Exposed aromatic and aliphatic side chains lie among charged ones at this site, so a binder must cover greasy patches while accommodating the charges around them. The target is the UPF0102 protein EPN81_02375 from the Patescibacteria group, possibly a single domain of it.

Target sequence: MDDRRRFGNAGEQLAAEFLQSQGLRVIERQYKKTFGEIDLICQDGDEVVFVEVKSRSTFAFGYPEDSVTPQKIRHILRVAQGYLLETKQAHLPWRIDVLAIEFQEAPPKITHIKNIDIPERFW

Starting minibinder, 64 residues: SEEERKERVRKAFLKLLALFLRYVKRKENGEDVEEEENFWNFKGLKIEEVKETLESAYKKIFLQ

Co-folded model of the target and the binder:
Amino acid sequence: MDDRRRFGNAGEQLAAEFLQSQGLRVIERQYKKTFGEIDLICQDGDEVVFVEVKSRSTFAFGYPEDSVTPQKIRHILRVAQGYLLETKQAHLPWRIDVLAIEFQEAPPKITHIKNIDIPERFW
Amino acid sequence: SEEERKERVRKAFLKLLALFLRYVKRKENGEDVEEEENFWNFKGLKIEEVKETLESAYKKIFLQ
């Protein structure tokens, strides 16, 4: 077993368990395309939720989502639109969430930022 | 809100449609479309299949 995959799986597993506890259903994990990747794809009622999982081990001077670069947002958006088209769900509501995990605490602190803004310039 | 979510769906779809139409035109003109084909040809879908999917989504978003 690849130890890096195992560590990544542990963080994503914690994220998946947290999201399930919030009423979301996890549909896909590590959904990859040549132009990007989405960590988790979930269903919240009729809304498709694309989740970026971020780990932070340092003091943040703002939101954990401040570590999500504009380039990363564009990649997530492109992959998300591809997924919606492939699965014929482009007509359904959807959103992008960030789940920030701070491992310096026990248990790890989880911050769920729902429905991040997508500035016009990223389209 | 519900209206904000509907507006996001409309906006996202119109952007996707615009990108698709530009891709088709550039490909017909013999331009370099390698990056666009990485996006539009996923899972071996042909342009006609993508068009049908976009038309179906259009009807659901705008004509319901």

All structures and binding effects here come from computation and still await testing by experiment.

The binder's helix 1 faces target Trp94 and Trp123, helix 2 meets target Phe35 and Gly82, and helix 3 covers target Leu85 and His91. Each design is compared with its parent, the best sequence so far. Edits always refer to the binder.

## Design 1: V9E+F42M+K43A

V9E+F42M+K43A scores far below the starting parent. Val9 rests against target His91, whereas Glu9 lies near target Asp46, where repulsion is plausible. Met42 moves to target Thr34 and Phe35, and Ala43 nearly loses target Glu86. The binder shifts, breaking its Arg5 salt bridge to target Glu47.

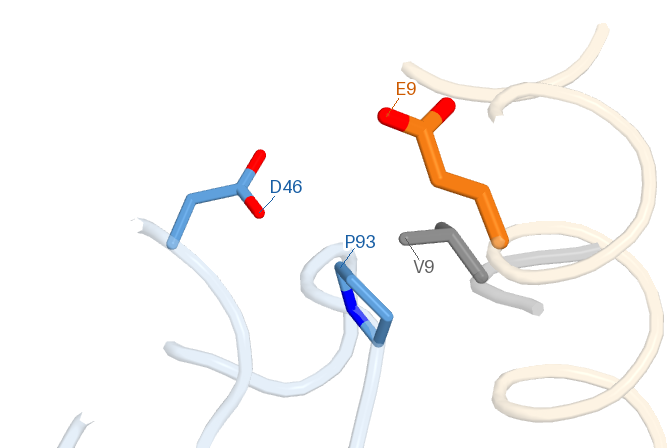
V9E near target Asp46 and Pro93, old binder overlaid on the new pose, with the old side chain gray, the new orange and target residues blue. Here and below, any dashes link polar atoms that lie close in one sampled model; some don't hold up in repeat predictions, and the text doesn't count them.

## Design 2: R8E+K11E+F42Y

R8E+K11E+F42Y is predicted to bind much more weakly. In the parent's helix 1, Arg8 hydrogen-bonds to target Asn115 and Lys11 pairs with target Glu120. Reversing both charges probably disrupts this region, though the variant cannot be placed reliably.

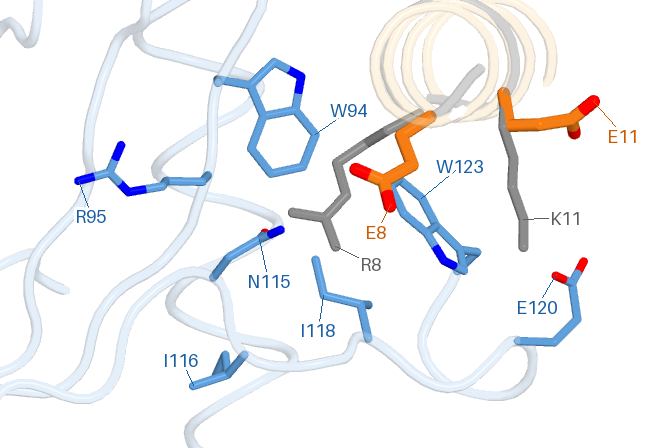
R8E+K11E overlaid on the parent's pose, near target Trp94, Asn115 and Glu120.

## Design 3: K15R+K43V

K15R+K43V outperforms the parent in silico and is carried forward. Lys15 forms a salt bridge with target Glu120; Arg15 instead hydrogen-bonds to target Gln81 and the Trp123 backbone, as its branched guanidinium allows. On helix 2, Val43 keeps contact with target Glu86 and adds Leu85. Either edit could supply the gain.

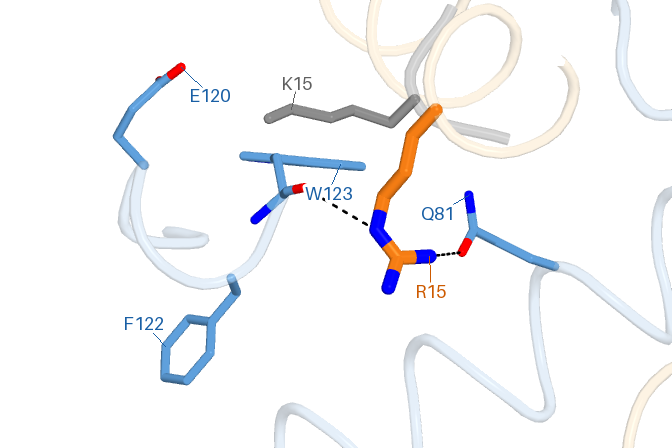
K15R among target Gln81, Glu120 and Trp123.

## Design 4: V9H+W40V+T53V

V9H+W40V+T53V scores about level with the parent, which stays. His9 gains hydrogen bonds to the target backbone at His91 and Leu92, while Val40 loses tryptophan's contact with target Leu85. Val53 keeps the same neighbours, and binder Arg8 loses contacts. Gains and losses may cancel.

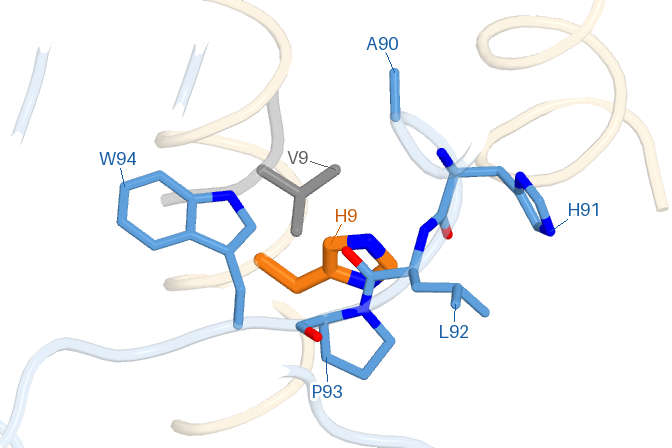
V9H beside target His91, Leu92 and Pro93.

## Design 5: L16M+E35I+F39Y

L16M+E35I+F39Y is expected to hurt badly. Met16 adds target Gln81, and position 35 remains without a stable partner. Tyr39 loses phenylalanine's contact with target Gly82, perhaps because its hydroxyl fits poorly, and binder Val43 and Thr53 each give up a contact. These modest changes do not fully explain the drop.

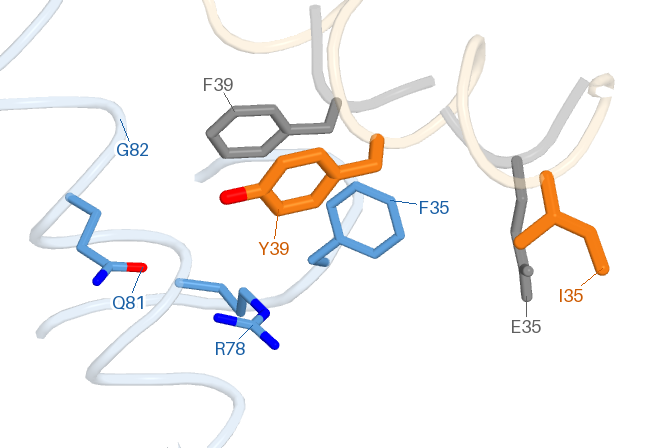
F39Y+E35I with target Phe35, Arg78 and Gly82.

## Design 6: R15V+L16M+L45Q

R15V+L16M+L45Q greatly underperforms in silico, yielding no trustworthy complex. Valine cannot make Arg15's side-chain hydrogen bonds, and Gln45 puts a polar group where the binder's loop grazes target Leu85. Either may matter, as may Met16.

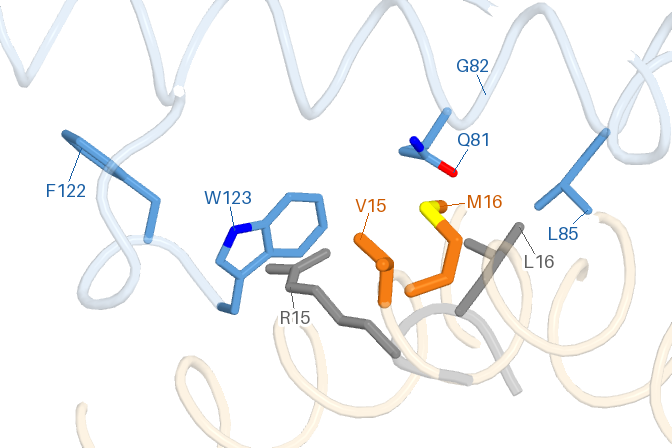
R15V+L16M near target Gln81, Leu85 and Trp123.

## Design 7: E4D+F39D

E4D+F39D scores below the parent. Position 4 has no lasting contact before or after. Phe39 lies against target Phe35, Arg78 and Gly82, but Asp39 only brushes that arginine. A complementary charge seems a poor substitute for the ring's surface.

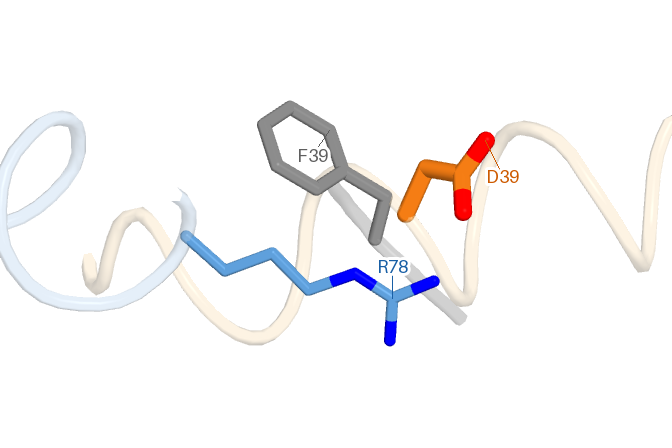
F39D near target Arg78, with the old binder overlaid on the new pose.

## Design 8: R5D+A12W+I61F

Much weaker binding is predicted for R5D+A12W+I61F. Ala12 sits against target Trp94 and Trp123, whereas Trp12 reaches target Leu84, Leu85 and Ala90. Its bulk may drive the accompanying shift of the binder, in which Asp5 meets target His91 and position 61 loses it.

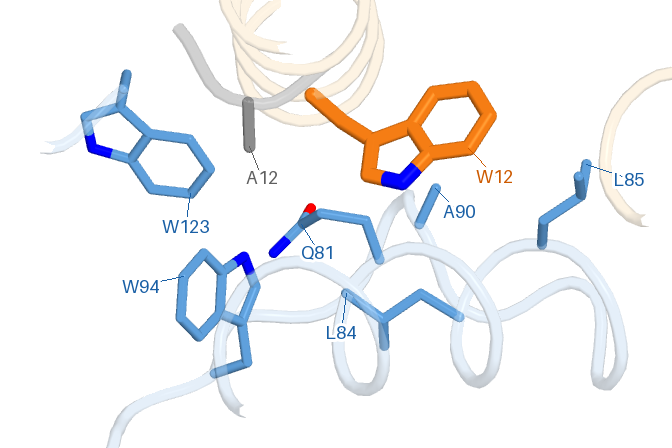
A12W among target Gln81, Leu84, Leu85 and Trp94.

## Design 9: R5Q+L16P+V50A

R5Q+L16P+V50A scores far below the parent, and its placement is uncertain. Binder Arg5 and Val50 are marginal contacts, but Leu16 touches target Leu85. Proline lacks a backbone NH and may distort helix 1 at this contact.

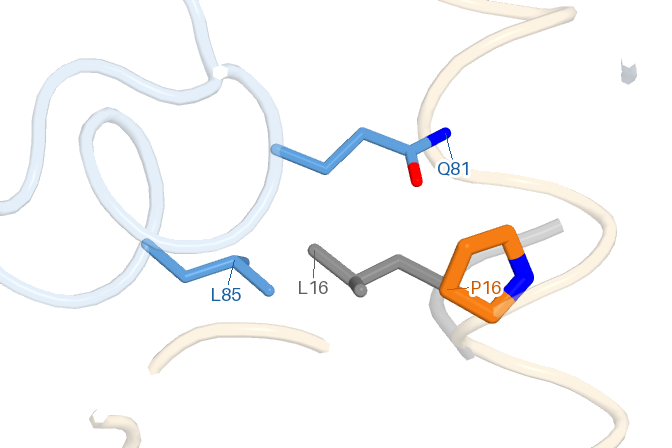
L16P beside target Gln81 and Leu85.

## Design 10: K11R+R15E+L54R

K11R+R15E+L54R is expected to hurt severely. No dependable complex emerges, so the parent offers the only clues. Arg11 preserves a charge, but Glu15 cannot donate arginine's hydrogen bonds, and Arg54 brings charge to a nonpolar contact with target Leu85.

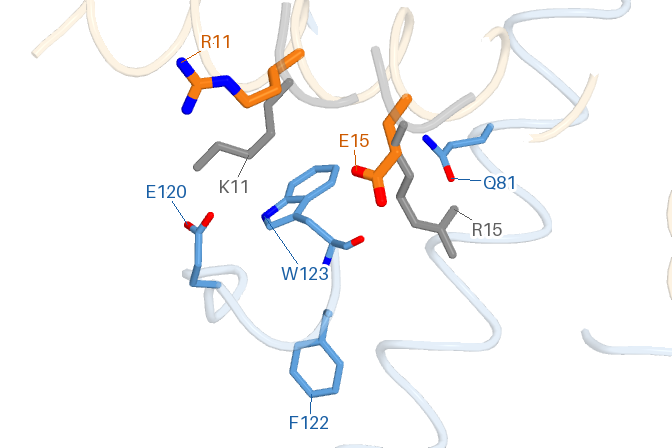
R15E+K11R overlaid on the parent's pose, near target Gln81, Glu120 and Trp123.

## Design 11: A12I+F42S

A12I+F42S leaves predicted binding essentially unchanged and is not kept. Ile12 retains both target tryptophans but loses a backbone hydrogen bond to target Gln81. Ser42 gives up target Tyr31 and Gly82 while gaining a backbone hydrogen bond to target Lys33. Position 42 apparently can do without a ring.

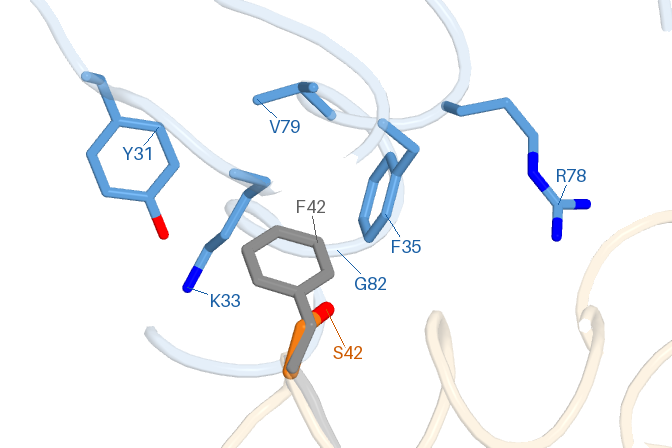
F42S near target Tyr31, Lys33 and Phe35.

## Design 12: R8V+K11F+F42E

R8V+K11F+F42E underperforms heavily in silico, with no reliable docking arrangement. Nonpolar side chains cannot reproduce Arg8's hydrogen bonds or Lys11's salt bridge to target Glu120. The effect of Glu42, replacing a ring beside target Lys33, cannot be separated from theirs.

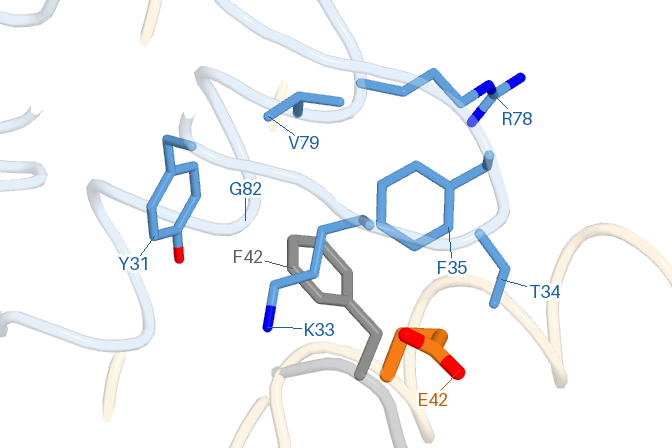
F42E with target Lys33, Thr34 and Phe35.

## Design 13: R8E+K11E

R8E+K11E is predicted to bind far more weakly, again without a credible placement. With position 42 untouched, the paired reversal suffices for the loss. Repulsion from target Glu120 is a likely contributor, although the two edits remain unseparated.

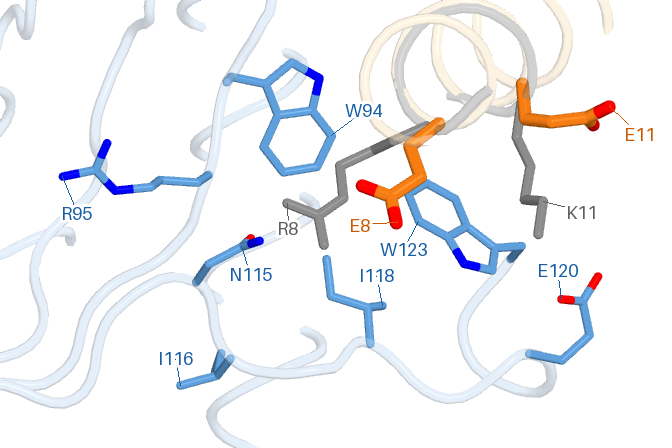
R8E+K11E overlaid on the parent's pose, beside target Asn115, Glu120 and Trp123.

## Design 14: R8G+R15H+K60N

R8G+R15H+K60N scores far below the parent. Gly8 loses arginine's hydrogen bonds to target Trp94 and Asn115 and may loosen helix 1. His15 touches target Gln81 and Trp123 without hydrogen-bonding, and Asn60 leaves target His91. The binder shifts, and its Lys11 salt bridge breaks.

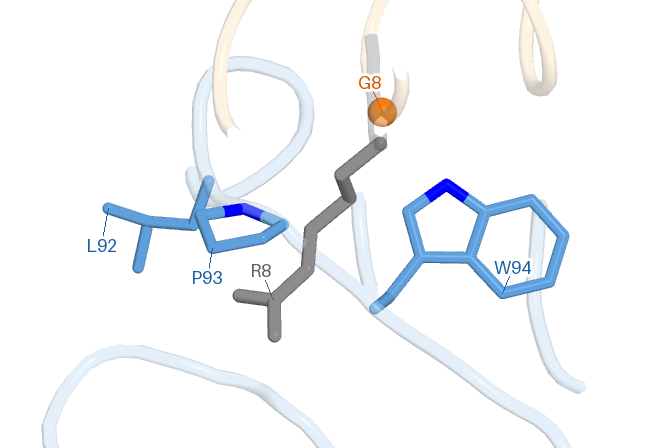
R8G near target Leu92, Pro93 and Trp94, with the old binder overlaid on the new pose.

## Design 15: R15T+N38D+F42Y

R15T+N38D+F42Y is expected to hurt greatly, and no convincing complex forms. Thr15 is probably too short to bridge target Gln81 and Trp123 as arginine does. The other edits, both beside target Phe35 in the parent, could also contribute.

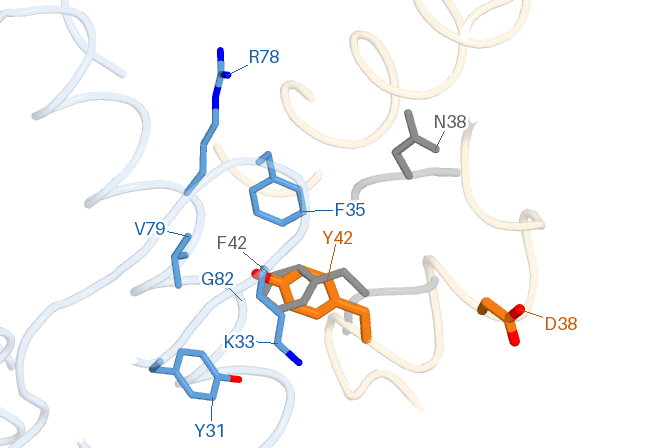
F42Y+N38D near target Tyr31, Lys33 and Phe35.

## Design 16: A18P+F42E+T53L

A18P+F42E+T53L is predicted to bind more tightly and becomes the parent. Pro18 reaches target Trp123, which alanine does not. Glu42 trades aromatic packing for hydrogen bonds to the side chain and backbone of target Thr34, with target Lys33 alongside. Leu53 offers more nonpolar surface to the same target Leu85 and Lys88.

The binder also shifts: its Arg8 leaves target Trp94 and Asn115 to pair with Glu47, and its Arg5 pairs with target Asp46. No single edit can take the credit.

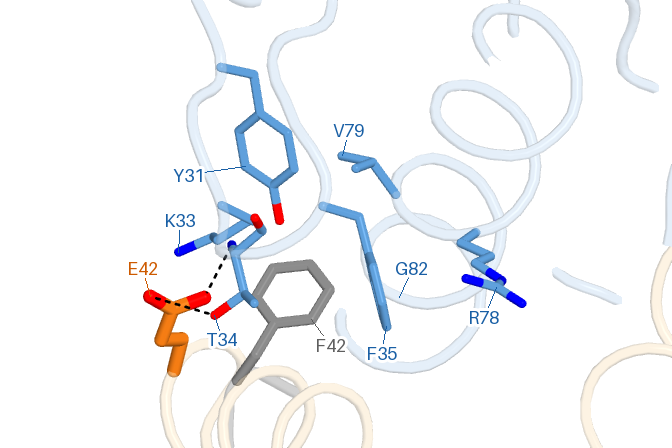
F42E beside target Lys33, Thr34 and Phe35.

## Design 17: V9A+V33T+E36D

V9A+V33T+E36D scores far below the new parent. Ala9 keeps target Pro93 but loses Leu92, and the shorter Asp36 no longer reaches target Phe35. Loop position 33 stays off the interface. Binder Leu19 also loses target Leu77 and Arg78, suggesting generally poorer packing.

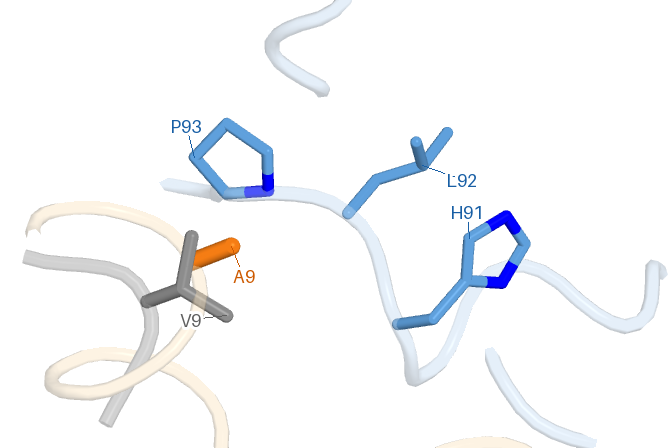
V9A beside target His91, Leu92 and Pro93.

## Design 18: L45V+L53F

L45V+L53F underperforms sharply in silico. Val45 loses leucine's contacts with target Leu85 and Glu86, while Phe53 adds target Ala90. Helix 1 loses contacts too, so a gap at the loop or crowding by the ring may disturb the wider fit.

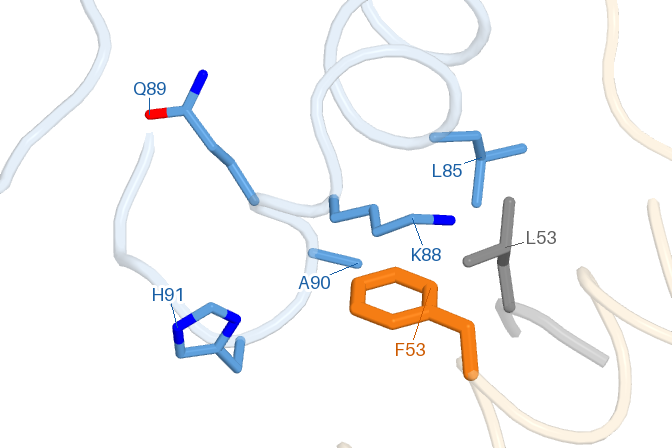
L53F near target Leu85, Lys88 and Ala90.

## What this target wants

The best design overall is design 16, carrying K15R+A18P+F42E+K43V+T53L relative to the start, with a confidently predicted interface.

Final sequence: SEEERKERVRKAFLRLLPLFLRYVKRKENGEDVEEEENFWNEVGLKIEEVKELLESAYKKIFLQ

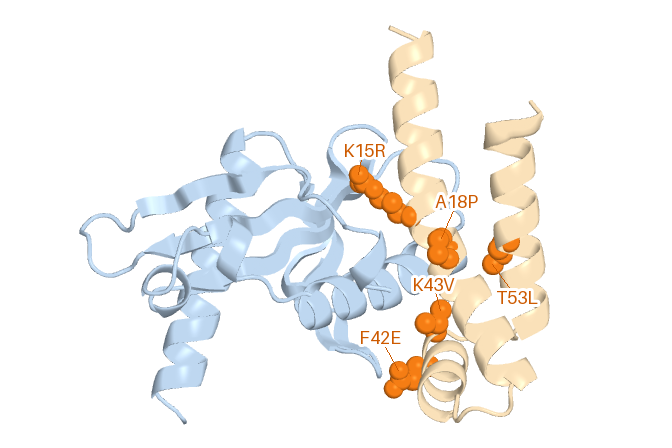
The final complex, target pale blue and binder pale orange, with side chains that differ from the start as orange spheres.

On helix 1, the predictions favor positive charge: binder Arg5 and Arg8 pair with target Asp46 and Glu47, and binder Arg15 lies against target Trp94 and Trp123. Binder Val9, Ala12, Leu16, Pro18 and Leu19 supply nonpolar contact.

On helix 2, they favor phenylalanine at 39, against target Phe35 and Gly82, while position 42 accepts a polar partner for target Lys33 and Thr34. Binder Trp40, Leu45, Leu53 and Leu54 surround target Leu85, and binder Lys60 and Ile61 cover target His91.

The predictions disfavor acids at binder positions 8 and 11 together, or at 9 or 39, along with tryptophan at 12, proline at 16, and shorter side chains at 15 or 45. Because every design combines edits, these preferences remain inferences that depend on context: F42E appears in both a far lower-scoring design and the best one.